# Tuning a helical minibinder against the methyltransferase RsmD

The target is RsmD, a 16S rRNA (guanine(966)-N(2))-methyltransferase from Kosmotoga, or possibly one domain of it: MLTITGGTLKGRRISTTPRKVTRYTPNIARKALFDIIPVPDKFLDVFSGSGIVAFEALSRGTSDVVCVDSSKVSVRTIYKNASELDLEKHIKVICKDFRRAFIDIEKNGQNFDVIFADPPFRKDYVDDFLKYLMVHKKLLNTSTVIIVETSENEAVKLKNEMIEGFKFIDQRKYGGVFLNFLKVIK

The starting design is a 66-residue minibinder: MTEEERDRLIERLMDIAWDDPSLFDEKQRENLNVVAAKLVMGEYERALEYAKEQGLELVVAELEAA

In silico complex, binder last:
């Protein structure tokens, strides 16, 4: 079971979804992430799972969080955790494939200071996520940092095969996962 | 209400809330998340009561039709 590592909800436990059993953002990686970045005001969590990263952001002082996950089980888990943490009013959830969700978010005029993604281990998801993000630039503002959690193989590929329109800022390893920090050029 | 019916109801409410920005403002979407959370927790009557209290007319209509 994962716990919130800092902020007003430090030590609170988050129920996990059975469908995201293969990996979780470990406590040390989540703590390090939010120790490194300025606390975002607006946070987008793509492939949210149980919502642990979103709830960490809220605990640390983020004002506005949107979670995207196509799994109904994940979405139910996010709402259950939000209810138990008394955070229902601070989290917005979209139960759609991220490509469809981005259309809805853009239509509603929302943009984000940080966009976090932990896509499933499939070779095309990281590339698809980044390419679709470039097609939906209204989700971005001038300070947006994109953070993609990857395996080592995906992290090496991302670093070596830069996707047009992004620049690589930093890459950090925490246990079995890599955090890859990107910004949009221009 | 079955879990499947509840899931479809939540999905329909979210579609309504996000589809047309002129129908729901940000505050109303926040309040709808409270409704959705109550539905997930099996609290249908409290969800309906909350939607009525917050004046979420389209949400009330969907809940009552369910």
């Amino acid at each position: 079971m994962l716990t919130i590592t800092g902020g007003t909800l430090k030590g609170r436990r988050i129920s996990t979804t059975p469908r995201k059993v293969t990996r979780y953002t470990p406590n040390i990686a989540r703590k390090a992430l939010f120790d490194i970045i300025p606390v975002p005001d607006k946070f987008l969590d793509v492939f949210s799972g149980s919502g642990i990263v979103a709830f960490e952001a809220l605990s640390r002082g983020t004002s506005d969080v949107v979670c995207v996950d196509s799994s109904k089980v994940s979405v139910r888990t996010i709402y259950k955790n939000a209810s138990e943490l008394d955070l229902e009013k601070h989290i917005k959830v979209i139960c759609k494939d991220f490509r469809r969700a981005f259309i809805d978010i853009e239509k509603n005029g929302q943009n984000f200071d940080v966009i976090f993604a932990d896509p499933p281990f499939r070779k095309d998801y990281v590339d698809d996520f980044l390419k679709y993000l470039m097609v939906h630039k209204k989700l971005l503002n001038t300070s947006t940092v994109i953070i993609v959690e990857t395996s080592e193989n995906e992290a090496v590929k991302l670093k070596n095969e830069m996707i047009e329109g992004f620049k690589f800022i930093d890459q950090r390893k925490y246990g079995g996962v890599f955090l890859n920090f990107l910004k949009v050029i221009k | 209400m079955t879990e499947e019916e509840r899931d479809r109801l939540i999905e329909r409410l979210m579609d309504i809330a996000w589809d047309d920005p002129s129908l729901f403002d940000e505050k109303q979407r926040e309040n709808l998340n409270v409704v959705a959370a109550k539905l997930v927790m099996g609290e249908y009557e409290r969800a309906l009561e909350y939607a009525k209290e917050q004046g979420l007319e389209l949400v009330v209509a969907e809940l009552e039709a369910a």

The site on the target combines a helix bearing Lys72, Arg76 and Tyr79, a strand running from Ile91 to Cys95, and another helix carrying Lys107 and Asn108. The binder meets it with its first two helices and the loop between them.

All structures and binding effects here come from building and scoring computer models, not from measurement. Each variant is made from the best design so far, its parent, and compared with it.

## Around Tyr79 and the basic patch

What happens when Pro21Ala is paired with Ala37Asn? The binder's loop residue Pro21 rests on the target's Lys107 and Asn108, while Ala37, in helix 2, sits against the target's Tyr79 and Glu88. Predicted binding is much weaker, and no reliable pose emerges. Lost loop packing or crowding at position 37 could be responsible.

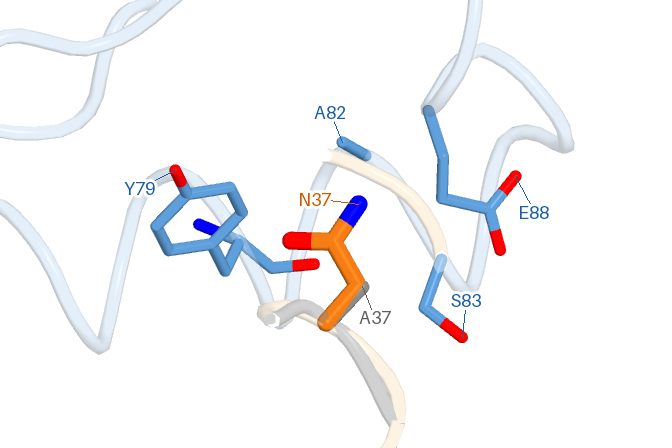
Ala37Asn laid onto the parent's pose near Tyr79, Ser83 and Glu88, with the old side chain gray, the new one orange and target residues blue. Dashes in these pictures mark polar contacts in a single prediction; some don't hold up in repeat predictions, and the text doesn't count them.

How do Asp7Glu and Val40Thr fare? Asp7, in helix 1, forms a salt bridge with the target's Arg76, and Val40, in helix 2, touches the target's Tyr79. The variant ranks lower, with an uncertain pose. Both mutations look conservative, but one lengthens a paired acid and the other puts a hydroxyl into a nonpolar contact.

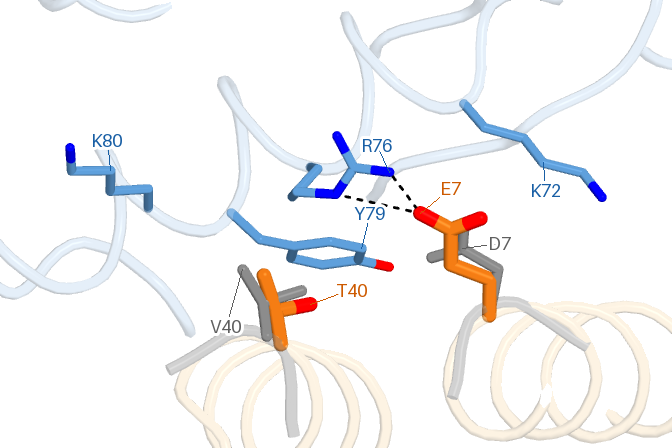
Val40Thr and Asp7Glu with the target's Lys72, Arg76, Tyr79 and Lys80.

What about Ala37Glu alone, replacing the methyl group that meets the target's Tyr79 and Glu88? The predicted loss is large, and the binder cannot be placed with confidence. Glutamate probably needs more room than is available, and it would bring negative charge close to Glu88.

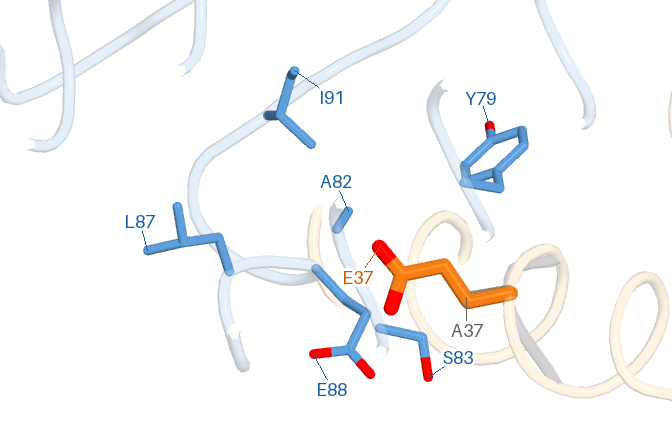
Ala37Glu laid onto the parent's pose near the target's Tyr79, Ser83 and Glu88.

Does Glu11Asp matter? Glu11, in helix 1, pairs with the target's Lys72. Predicted affinity is lower, and the pose is unresolved. Aspartate keeps the charge but may fall short of the lysine, and it is also less suited to helices.

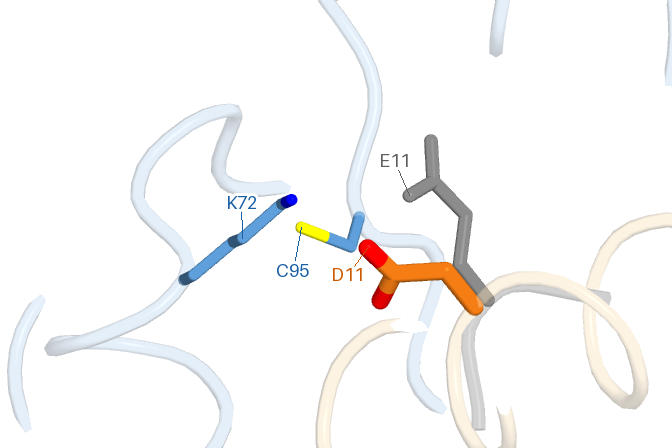
Glu11Asp laid onto the parent's pose beside the target's Lys72 and Cys95.

And Ala37Arg, which puts a positive charge where alanine meets the target's Tyr79 and Glu88? It scores below the parent, again without a dependable pose. The loss is smaller than with glutamate, so charge may count, but every replacement is larger than alanine, which suggests that space is the main constraint.

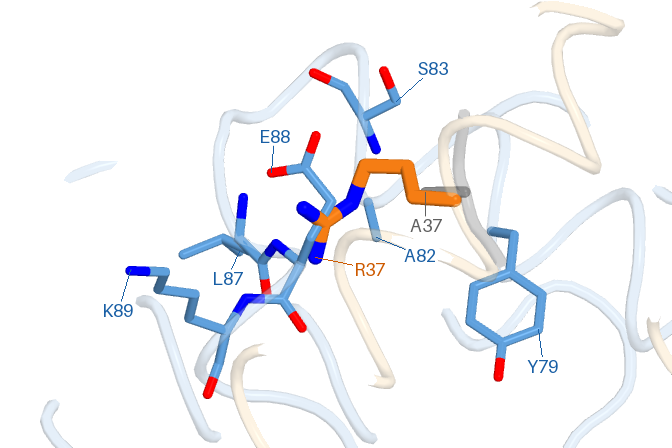
Ala37Arg laid onto the parent's pose near the target's Tyr79, Glu88 and Lys89.

What do Glu3Pro and Glu30Arg do together? Glu3, near the start of helix 1, pairs with the target's Arg76, and Glu30, in helix 2, only grazes the target's Glu88, Lys89 and Lys92. Predicted binding is weaker. Pro3 makes no lasting contact. Arg30 bridges to the target's Asp64 and leans on Lys89, but also approaches the target's Lys42. The new charge pair may not cover that repulsion and the lost Arg76 bridge.

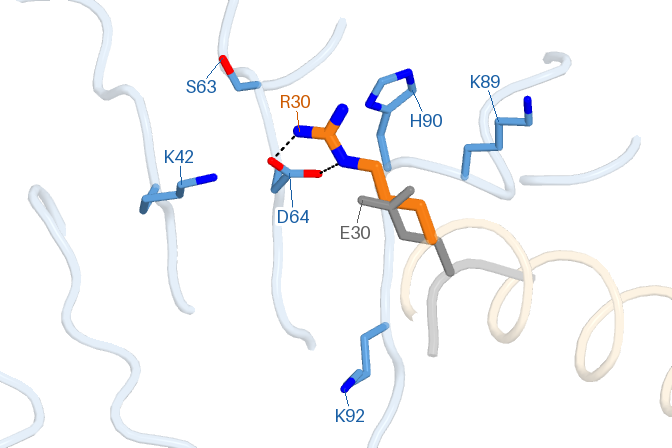
Glu30Arg among the target's Lys42, Asp64, Lys89 and Lys92.

## The loop and the central strand

What does Pro21Ala do by itself, removing the ring that rests on the target's Lys107 and Asn108? It ranks lower, with no convincing pose. Proline likely supplies both contact surface and loop stiffness. The drop is smaller than when Ala37Asn came with it, implying that the asparagine added its own cost.

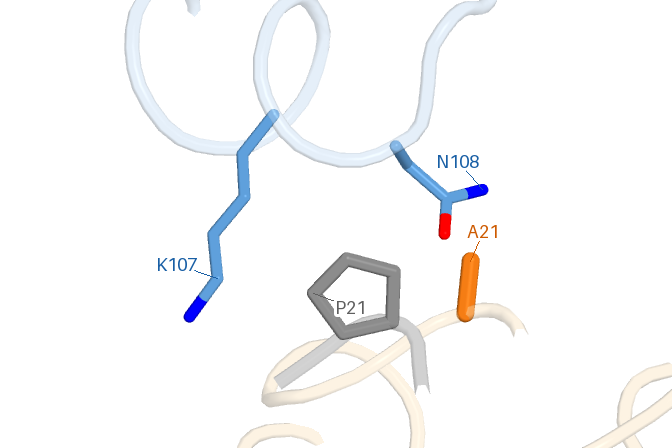
Pro21Ala beside the target's Lys107 and Asn108.

How does Met14Ile compare? Met14, in helix 1, just brushes the target's Tyr79 and Val93. The result is a large predicted gain. Ile14 packs against the target's Tyr79, Val93 and Ile94, and its neighbours settle in too: the binder's Ile10 reaches Tyr79, while its Trp18 touches the target's Val66 and hydrogen-bonds to the Val93 backbone. A compact, branched side chain seems to fit this hydrophobic patch better than flexible methionine, even though the binder's Asp15 loses its salt bridge to the target's Lys96. This variant becomes the parent.

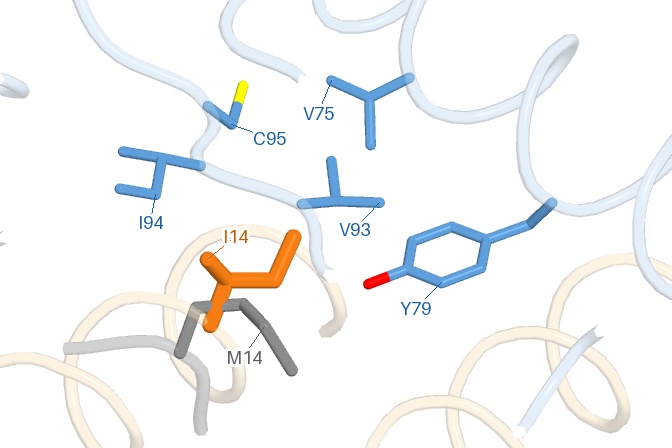
Met14Ile with the target's Val75, Tyr79, Val93 and Ile94.

What if Asp7His joins Pro21Ala on this parent? Asp7 touches the target's Lys72 and pairs with Arg76, and Pro21 still lies on the target's Lys107 and Asn108. Predicted affinity is far lower. His7 hydrogen-bonds to Arg76 without the charge pairing, and Ala21 scarcely reaches Asn108. The binder's Ile10 and Ile14 also lose packing, so changes at the edges appear to loosen the centre.

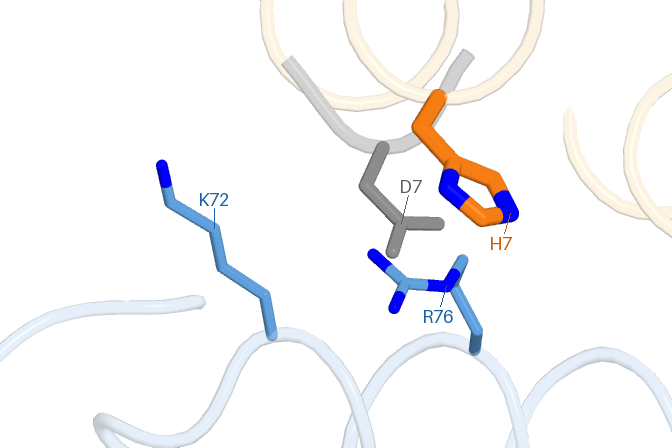
Asp7His beside the target's Lys72 and Arg76.

Does Tyr50Arg, out in helix 3, make a difference? Tyr50 has only a glancing contact with the target's Lys89. The variant scores below its parent. Arg50 puts positive charge near that lysine, a plausible source of repulsion, and the binder's Ile14 slips off the target's Ile94.

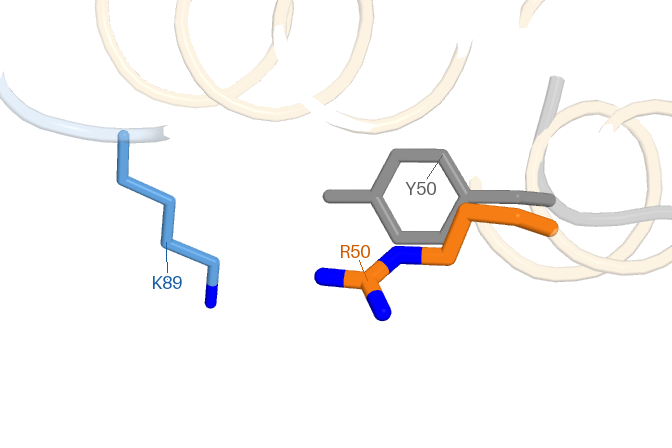
Tyr50Arg near the target's Lys89.

Where do Trp18Leu and Val40Glu lead? Trp18, in helix 1, nestles among the target's Val66, Lys92, Ile94, Asp104, Ile105, Asn108 and Gln110, with its hydrogen bond to the Val93 backbone. Val40 lies on the target's Arg76, Tyr79 and Lys80. Predicted binding is far weaker, with no trustworthy pose. Leucine lacks the indole's breadth and hydrogen-bond donor, while glutamate puts a charge against Tyr79. Either could account for the loss.

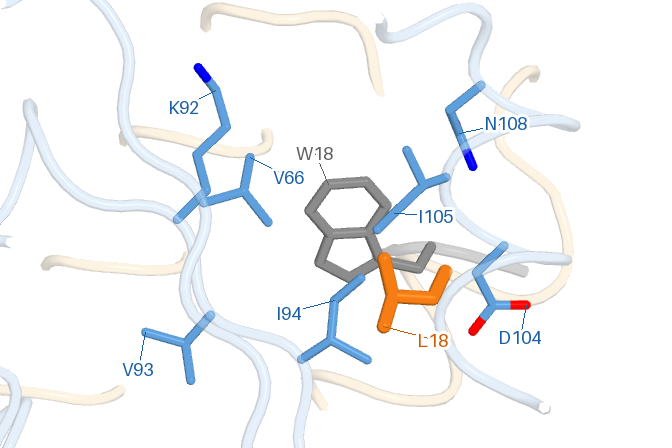
Trp18Leu laid onto the parent's pose among the target's Val66, Lys92, Val93, Ile94 and Asn108.

How about Glu3Ala with Asn31Gln? Glu3 pairs with the target's Arg76, and Asn31, in helix 2, skims the target's Lys89. This is a predicted loss. Neither new residue stays in contact with the target. The missing salt bridge is the likelier cause, as with Pro3, though neither mutation at position 3 is tested alone.

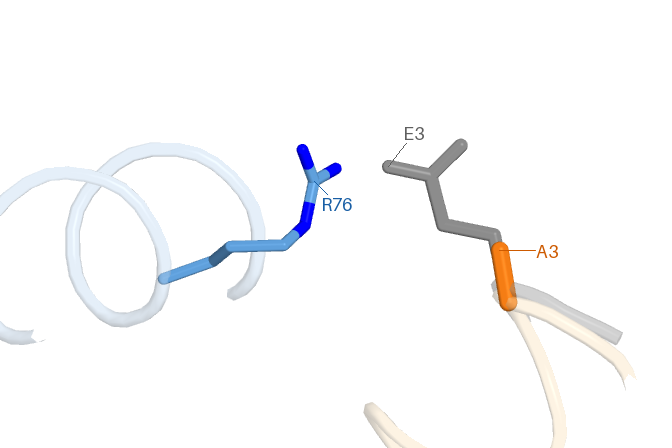
Glu3Ala near the target's Arg76.

What does Ile14Tyr do where isoleucine meets the target's Tyr79, Val93 and Ile94? It ranks lower, and the binder shifts position. Tyr14 lies against the target's Lys92 instead, the binder's Ile10 leaves Tyr79, and its Asp7 switches from the target's Arg76 to Lys72. The ring is probably too bulky for the space isoleucine fills.

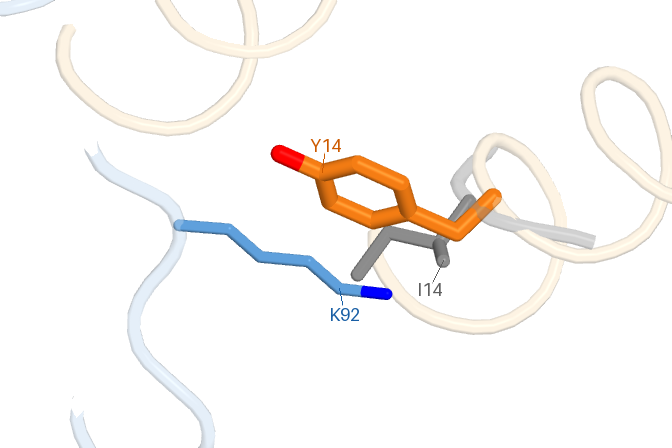
Ile14Tyr beside the target's Lys92, with the parent laid onto the variant's pose.

## The rim and helix 2

What comes of Arg6Lys and Phe24Leu? Arg6, in helix 1, has no regular target contact, and the loop's Phe24 only brushes the target's Asn108. Predicted binding is stronger. Neither new side chain holds on to the target. The binder's Asp19 trades the target's Lys107 for Lys96 as its salt-bridge partner and nears Asp104, while the binder's Ile14 loses touch with the target's Ile94. These contacts do not explain the gain. Both mutations are carried forward.

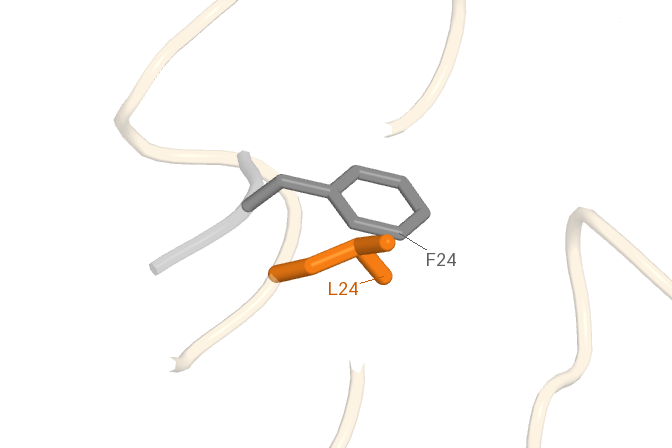
Phe24Leu, with no target residue close enough to draw.

Do Asp19Glu and Glu30Gln change things? Asp19 pairs with the target's Lys96, sits near its Asp104 and hydrogen-bonds through the backbone to Lys107, while Glu30 touches the target's Lys89. Predicted affinity is about the same, so the parent stays. Glu19 keeps only the backbone bond, and Gln30 still touches Lys89. Losing an attraction and a repulsion together may roughly cancel.

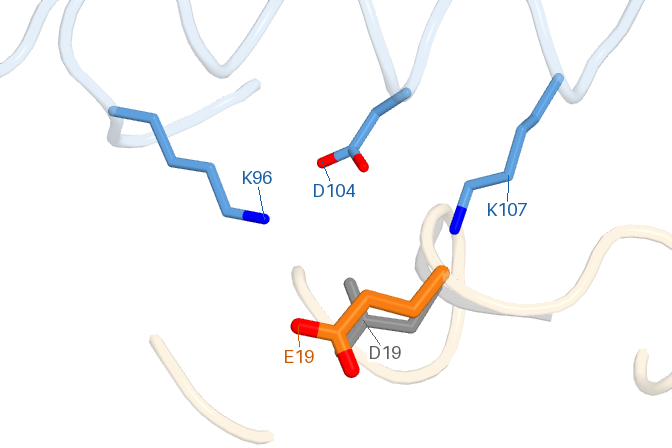
Asp19Glu with the target's Lys96, Asp104 and Lys107.

What about Asn33Ser with Leu58Ala? Asn33, in helix 2, packs against the target's Tyr79 and hydrogen-bonds to both it and the Ile91 backbone. Leu58, in helix 4, has no lasting target contact. The variant scores above its parent. Ser33 keeps just the bond to Ile91, the binder's Ile14 regains the target's Ile94, and the binder's Arg29 packs against the target's Lys92 and Asn108. Serine may let the helix sit closer, although an indirect effect of Ala58 remains possible. Both mutations pass to the new parent.

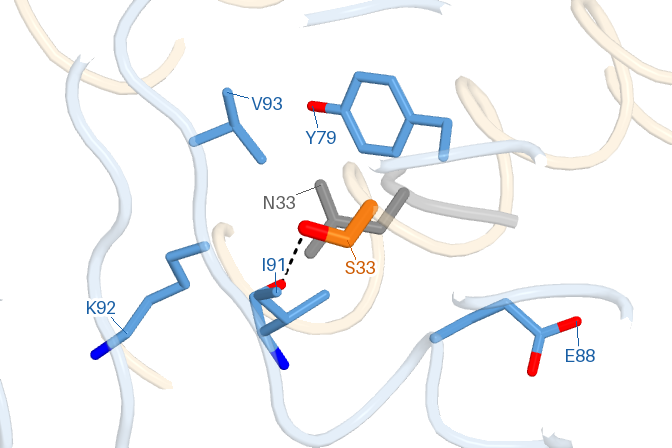
Asn33Ser near the target's Tyr79, Ile91 and Lys92.

How do Arg29Glu and Ser33Val fare? Arg29 lies along the target's Lys92 and hydrogen-bonds to Asn108, while Ser33 bonds to the target's Ile91 backbone. The variant ranks far lower, and its pose is uncertain. Valine has no side-chain hydrogen-bond donor, and glutamate is shorter than arginine and opposite in charge, so both links may be broken.

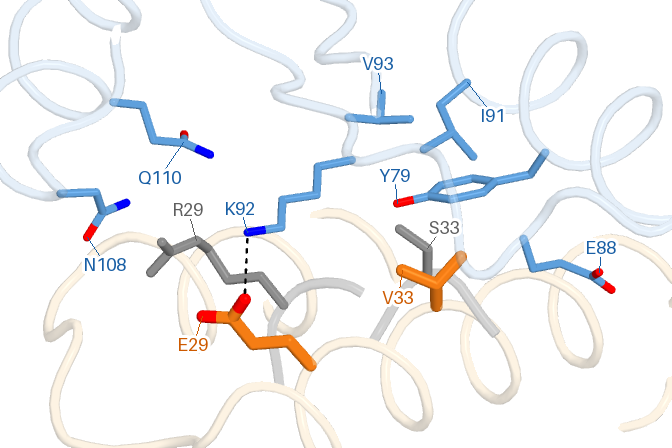
Ser33Val and Arg29Glu with the target's Tyr79, Ile91, Lys92 and Asn108.

And Ser33Met with Val40Trp? Ser33 holds the target's Ile91 backbone, and Val40 rests on the target's Arg76, Tyr79 and Lys80. The predicted loss is large, with no settled pose. Methionine cannot supply serine's hydrogen bond, and both replacements add bulk that could prop helix 2 off the target.

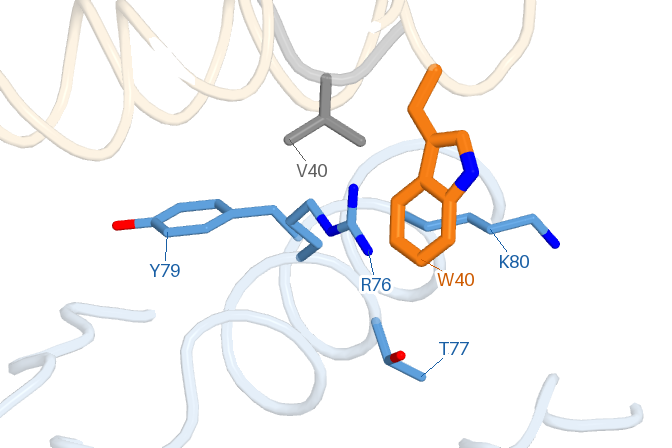
Val40Trp beside the target's Arg76, Tyr79 and Lys80.

## What this surface asks of a binder

The best design carries Arg6Lys, Met14Ile, Phe24Leu, Asn33Ser and Leu58Ala. It ranks far above the start, and its interface is modelled with confidence.

Its sequence is: MTEEEKDRLIERLIDIAWDDPSLLDEKQRENLSVVAAKLVMGEYERALEYAKEQGLEAVVAELEAA

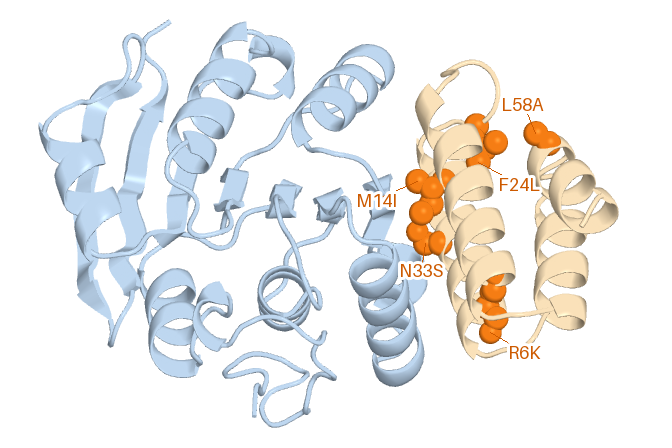
The final complex, with the target pale blue, the binder pale orange and side chains that differ from the start as orange spheres.

The predictions favor a snug hydrophobic centre. The clearest evidence is for isoleucine at binder position 14, against the target's Tyr79, Val93 and Ile94, where it outranks both methionine and tyrosine. Beside it, the binder's Trp18 offers a broad ring and a hydrogen bond to the target's strand, and Pro21 covers the target's Lys107 and Asn108.

Along helix 2, the predictions favor modest side chains near the target's Tyr79: alanine at 37, valine at 40 and a small hydrogen-bond donor at 33 for the Ile91 backbone, with Arg29 reaching the target's Asn108. At the edge, they favor acids of the original lengths, with Glu3 and Asp7 facing the target's Arg76 and Glu11 facing Lys72. Support for positions 3, 7, 18, 29, 33 and 40 is less direct, since each changes only alongside another mutation.

The changes to avoid, by these predictions, are enlarging position 37, putting a bulky ring at 14, shortening the acid at 11, replacing Pro21 with alanine and bringing positive charge up to the target's Lys89.